A β-sheet surface that mixes hydrocarbon with charge poses a double problem: a binder must cover the nonpolar side chains without stranding the charged ones away from water or a partner. The site on this bacterial AtuA-like ferredoxin-fold domain-containing protein was of that kind, with isoleucine and leucine lying among arginine, lysine and glutamate on its strands and an adjoining helical turn.

Target sequence: MKIKLIDIAHGRSGDKGDAANVGIIAYDDAGYDIIKKHLTTERVKEHFKGICFGIIERYELPNLRALNFILNNTLGGGGTVSLKHDAQGKTLAAALLRMEIEV

Starting nanobody (VHH): EVQLVESGGGLVQPGGSLRLSCAASGFTFSDYTMAWYRQAPGKGRELVAGIFNFGLTKYADSVKGRFTISRDNAKNTLYLQMNSLRPEDTAVYYCAAENGYTGGSGAGVHWGQGTLVTVSS

All structures and outcomes here were computed, and none was checked by experiment. Residues are numbered sequentially along each chain, not by an antibody scheme. Each mutant was made from, and compared with, the running best, initially the starting nanobody.

## Mutant 1: F52Q

The binder's Phe52, in the CDR2 loop, lay against the target's Ile25, Leu61, Ala66 and Asn68. In the prediction, F52Q appeared to compromise binding severely. No reliable bound arrangement emerged, plausibly because a polar amide was a poor substitute for an aromatic ring on this largely nonpolar patch.

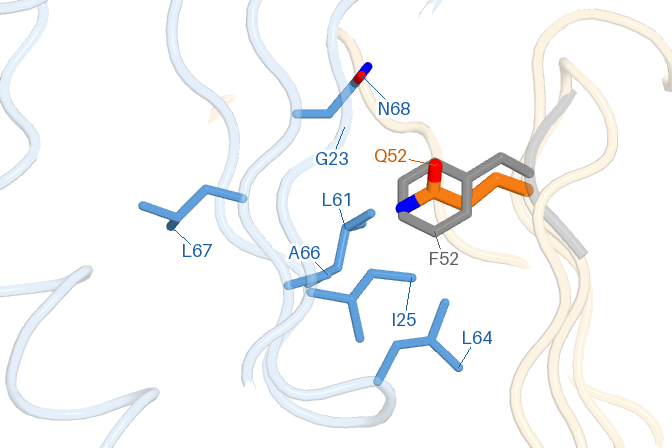
F52Q, with the old side chain gray, the new one orange and target residues, including Ile25, Leu61 and Ala66, blue. The close-ups each come from a single predicted structure, whose polar contacts are dashed; the text counts only contacts that most of the models share.

## Mutant 2: K58F

Lys58 of CDR2 touched the target's Ile25 and Leu64, hydrogen-bonded to the Leu64 backbone and sat near the like charge of Arg65. For this binder, K58F was predicted to hinder binding greatly. The mutant could not be placed with confidence; a rigid ring may have fitted poorly where a flexible chain had lain.

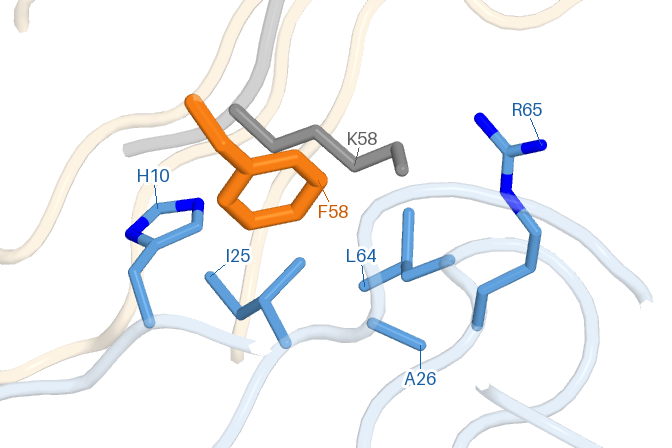
K58F beside the target's Ile25, Leu64 and Arg65.

## Mutant 3: Y101D and G103M

In CDR3, Tyr101 grazed the target's Tyr59, while Gly103 had no steady partner. Predicted affinity following Y101D and G103M turned out much lower. The complex was uncertain, and the sparse original contacts neither explained the loss nor singled out either mutation.

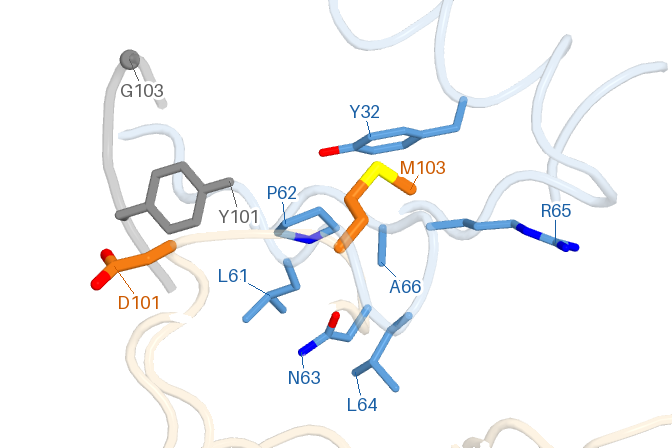
Y101D and G103M laid onto the earlier pose, near the target's Leu61, Pro62, Asn63 and Leu64.

## Mutant 4: Y101F

Y101F removed only the hydroxyl from the binder's Tyr101, which brushed the target's Tyr59. As modelled, this appeared to compromise binding. No dependable pose was obtained, and so light a contact did not explain the result.

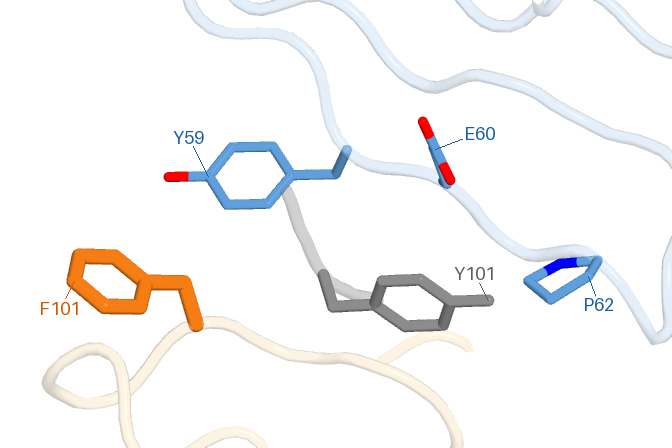
Y101F laid onto the earlier pose, with the target's Tyr59, Glu60 and Pro62.

## Mutant 5: F54K and L56I

In CDR2, Phe54 rested on the target's Arg12, Ser13 and Asn21, and Leu56 on its Gly11, Arg12, Gly23 and Ile25. Together, F54K and L56I strongly hindered predicted binding. The new contacts were unresolved. Trading a ring for a positive charge near the target's Arg12 was a plausible cause, though isoleucine's different branching could have contributed.

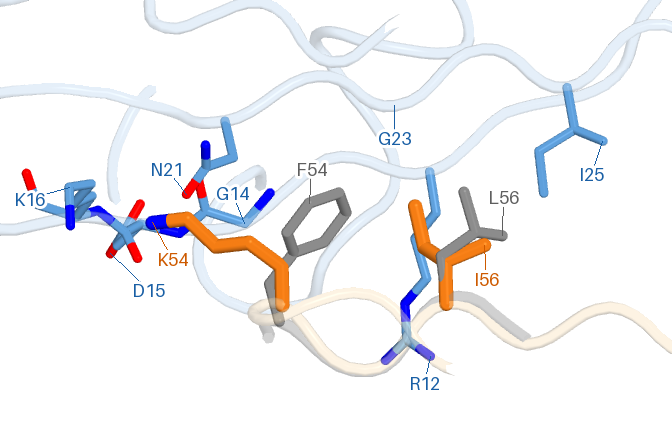
F54K and L56I laid onto the earlier pose, near the target's Arg12, Lys16, Asn21 and Ile25.

## Mutant 6: L56H and G100N

The binder's Leu56 covered the target's strands around Gly23 and Ile25, while Gly100 of CDR3 just reached the target's Leu61. Computed affinity following L56H and G100N was far lower. No trustworthy complex resulted. Histidine may have been too bulky and polar for its place, or asparagine may have restricted the loop.

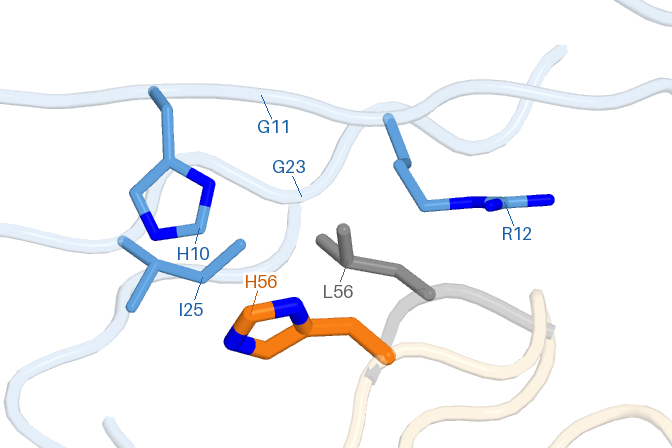
L56H beside the target's Gly11, Arg12, Gly23 and Ile25.

## Mutant 7: D31G

Asp31 of CDR1 formed a salt bridge with the target's Lys16. In the calculation, D31G appeared to weaken binding. The pose was uncertain, but glycine has no carboxylate, so loss of the ion pair was the simplest explanation.

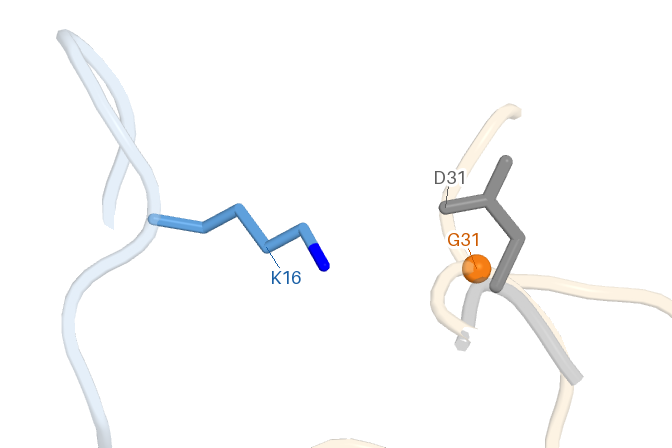
D31G opposite the target's Lys16.

## Mutant 8: T57S

Thr57 of CDR2 made only glancing contact with the target's His10 and Ile25. For this binder, T57S was expected to hinder binding. The mutant had no reliable placement, and the old contacts offered little explanation. Threonine's branched side chain, which favors an extended backbone, may have helped to shape CDR2.

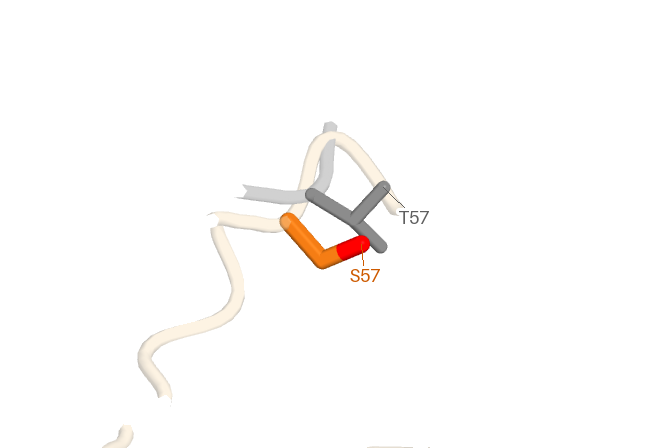
T57S, with no target residue close enough to be drawn.

## Mutant 9: D31I and E98I

Two binder carboxylates became hydrocarbon: Asp31, paired with the target's Lys16, and Glu98 of CDR3, which skimmed the target's Leu61 and Asn63. Modelled affinity following D31I and E98I turned out much lower. No convincing pose remained. Losing the salt bridge probably contributed, although this mutant could not separate the two effects.

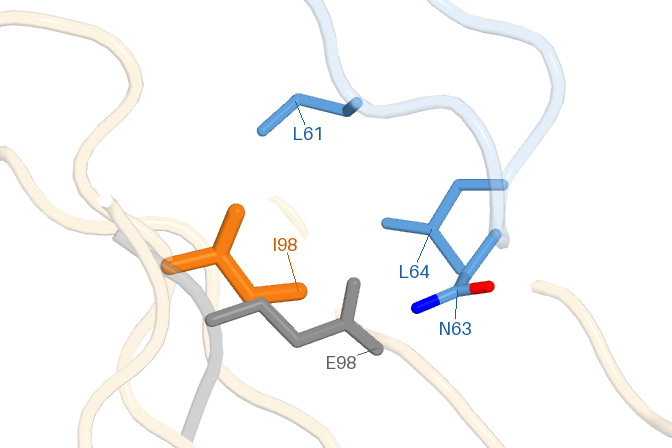
E98I near the target's Leu61, Asn63 and Leu64.

## Mutant 10: L56I and Y101S

The binder's Leu56 lay across the target's Gly11, Arg12, Gly23 and Ile25, and its Tyr101 lightly met the target's Tyr59. In the prediction, L56I with Y101S appeared to compromise binding badly. The bound geometry was unresolved. Both mutants carrying L56I had now fared poorly, hinting that branching near the backbone was unwelcome, but each also carried another mutation.

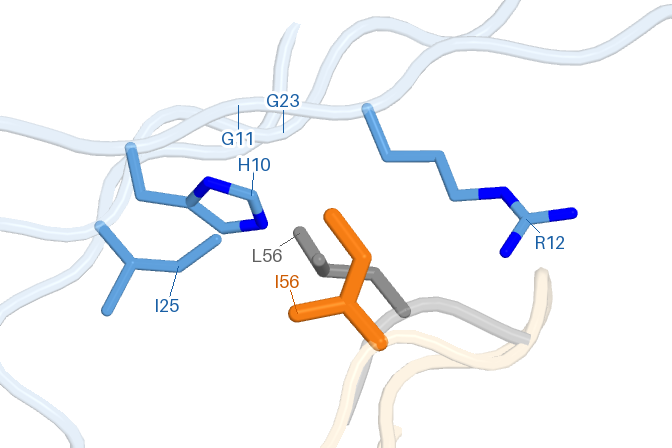
L56I against the target's Gly11, Arg12, Gly23 and Ile25.

## Mutant 11: F52H and N99R

The binder's Phe52 occupied the patch around the target's Ile25 and Leu61, while Asn99 of CDR3 grazed the target's Tyr59 and Leu61. F52H with N99R was computed to hinder binding greatly, and no secure pose was found. As with F52Q, added polarity on a nonpolar patch was a likely cause, though the arginine could not be excluded.

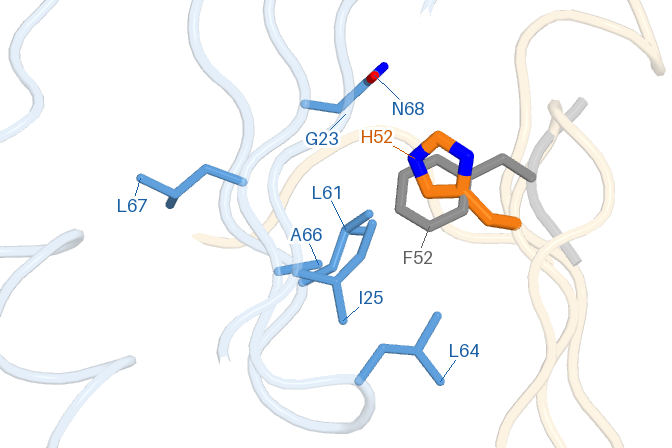
F52H among the target's Ile25, Leu61, Ala66 and Asn68.

## Mutant 12: E98I

Here the binder's Glu98, in slight contact with the target's Leu61 and Asn63, was changed alone. Predicted affinity following E98I was far lower. The complex was again uncertain, and the contacts did not account for so large an effect. E98I was thus sufficient for a severe loss, so mutant 9 said little about D31I. The starting nanobody remained the running best.

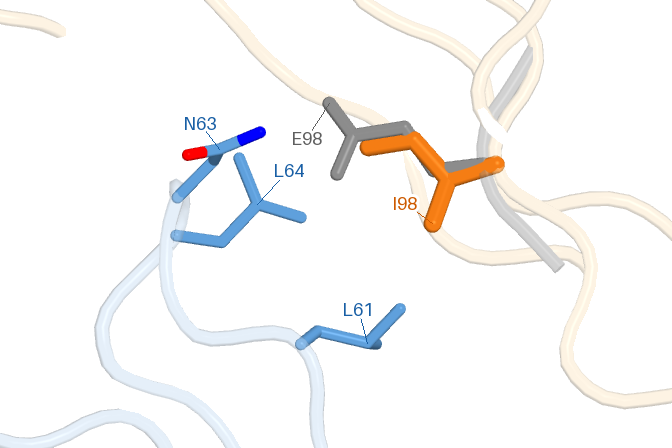
E98I laid onto the earlier pose, with the target's Leu61, Asn63 and Leu64.

## Mutant 13: K58L

The binder's Lys58 lay along the target's Ile25 and Leu64, donating a hydrogen bond to the latter's backbone and holding its charge near Arg65. As modelled, K58L appeared to boost binding, and this mutant became the running best.

Leu58 kept both nonpolar contacts without the hydrogen bond. Elsewhere, the binder's Phe52, Phe54 and Glu98 gained contacts with the target's Gly23, Gly14 and Leu64, respectively. Relief of charge repulsion probably helped, but phenylalanine had also removed the charge and fared badly, so leucine's smaller, aliphatic shape presumably mattered too.

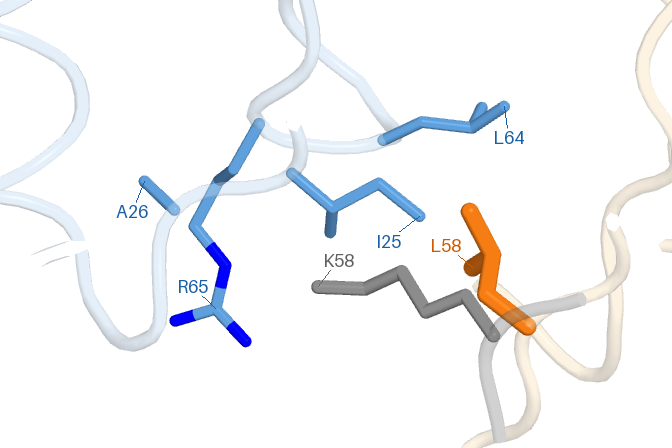
K58L beside the target's Ile25, Leu64 and Arg65.

## Mutant 14: L58M and Y101S

In the new running best, Leu58 touched the target's Ile25 and Leu64. The binder's Tyr101 now lay against the target's Lys16, Tyr59 and Ile70, with a backbone hydrogen bond to Tyr59. For this binder, L58M with Y101S was roughly neutral for predicted binding, and neither mutation was carried forward.

Met58 preserved leucine's contacts, as suited another aliphatic chain, whereas Ser101 merely brushed the target's Glu60. The contacts did not explain why losing the tyrosine was tolerated. It may have mattered less in this background, or the mutations may have offset each other.

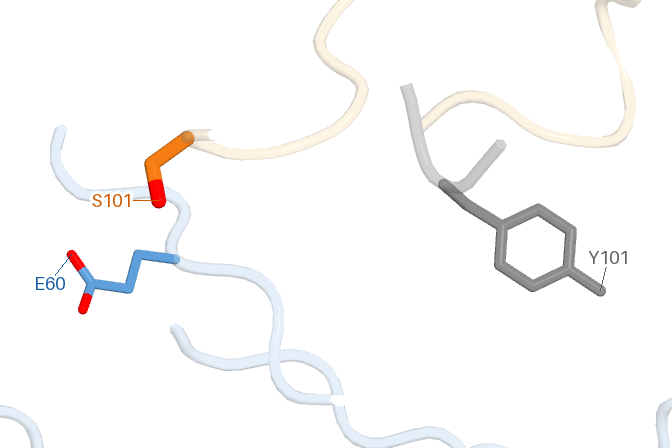
Y101S near the target's Glu60, with the old binder laid onto the new pose.

## Mutant 15: N99G and T102R

In CDR3, Asn99 now hydrogen-bonded to the backbone of the target's Glu60, and Thr102 just reached the target's Tyr59. Computed affinity following N99G and T102R turned out higher, and both joined K58L in the running best.

Arg102 lay against the target's Glu57 and Tyr59, forming a salt bridge with Glu57 and a hydrogen bond with Asn72. The binder's Gly99 gave up the hydrogen bond and only grazed the target's Leu61. Arginine's reach and complementary charge offered the likelier explanation, but glycine might have let the loop adjust, and neither mutation was tested alone.

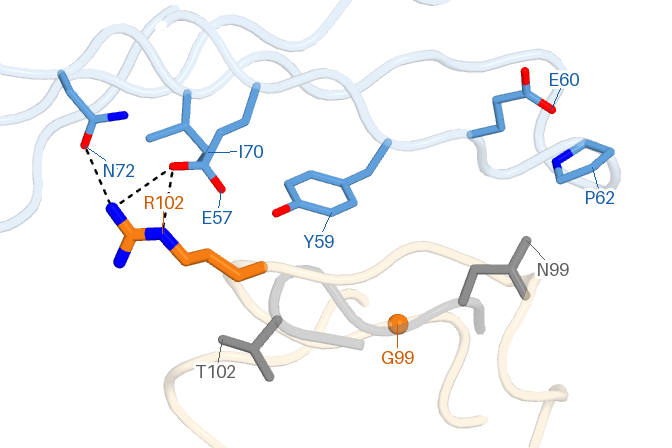
N99G and T102R with the target's Glu57, Tyr59, Glu60 and Asn72.

## Mutant 16: L56G and G103E

The binder's Leu56 still covered the target's Gly11, Arg12, Gly23 and Ile25, while its Gly103 skimmed the target's Tyr59. In the prediction, L56G with G103E appeared to boost binding, and both were carried forward.

Gly56 and Glu103 made only faint contact with the target's Arg12 and Tyr59, respectively, but the backbone of the binder's Thr57 gained a hydrogen bond to Arg12. The binder's Phe54 lost contact with the target's Gly23, as did its Leu58 with the target's Leu64. Glycine may have allowed a backbone adjustment that leucine, isoleucine and histidine did not, although a contribution from G103E could not be ruled out.

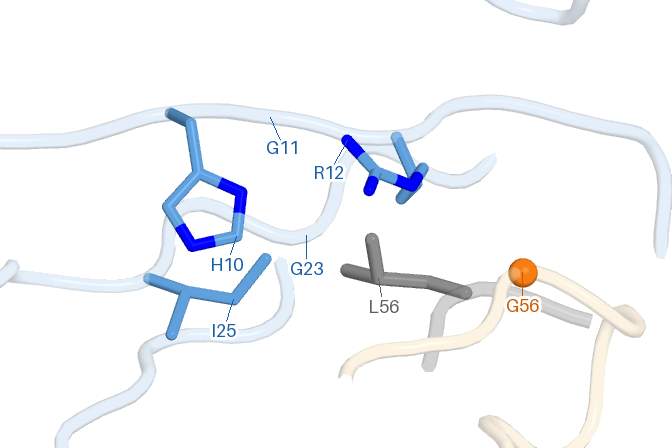
L56G beside the target's Gly11, Arg12, Gly23 and Ile25.

## The resulting interface

Mutant 16 ranked best overall, carrying L56G, K58L, N99G, T102R and G103E. Its complex was modelled with confidence, and its predicted binding was far better than that of the starting nanobody.

Final sequence: EVQLVESGGGLVQPGGSLRLSCAASGFTFSDYTMAWYRQAPGKGRELVAGIFNFGGTLYADSVKGRFTISRDNAKNTLYLQMNSLRPEDTAVYYCAAEGGYREGSGAGVHWGQGTLVTVSS

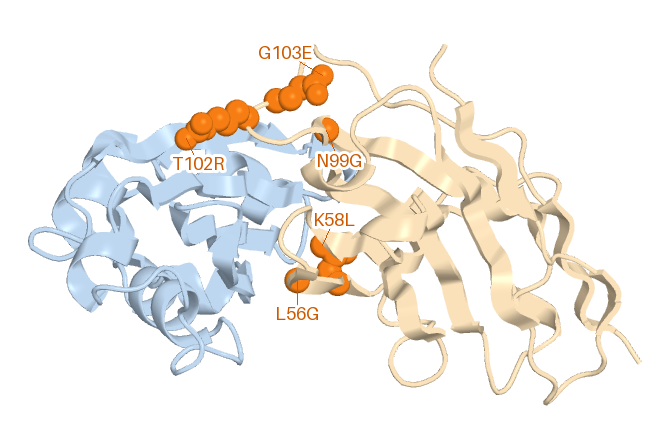
The whole final complex, with the target pale blue, the binder pale orange and side chains that differ from the start as orange spheres.

The predictions favored a nonpolar center supplied by CDR2. The binder's Phe52 covered the target's Gly23, Ile25, Leu61 and Ala66, and its Phe54 lay along the target's Arg12 to Gly14 and Asn21. Binder position 58 suited an uncharged aliphatic chain, leucine or perhaps methionine. Around this center they favored complementary charges, with the binder's Asp31 facing the target's Lys16 and its Arg102 facing the target's Glu57. Glycines at binder positions 56 and 99 and glutamate at 103 also belonged to the best design, although, like Arg102, they were favored only as members of pairs.

On the binder, the predictions disfavored a polar residue at 52, lysine or phenylalanine at 58, loss of the carboxylate at 31 and, less certainly, lysine at 54 and isoleucine or histidine at 56. They also favored keeping Thr57, Glu98 and, at least in the starting background, Tyr101, where single mutations lowered predicted binding even though the original contacts had looked slight.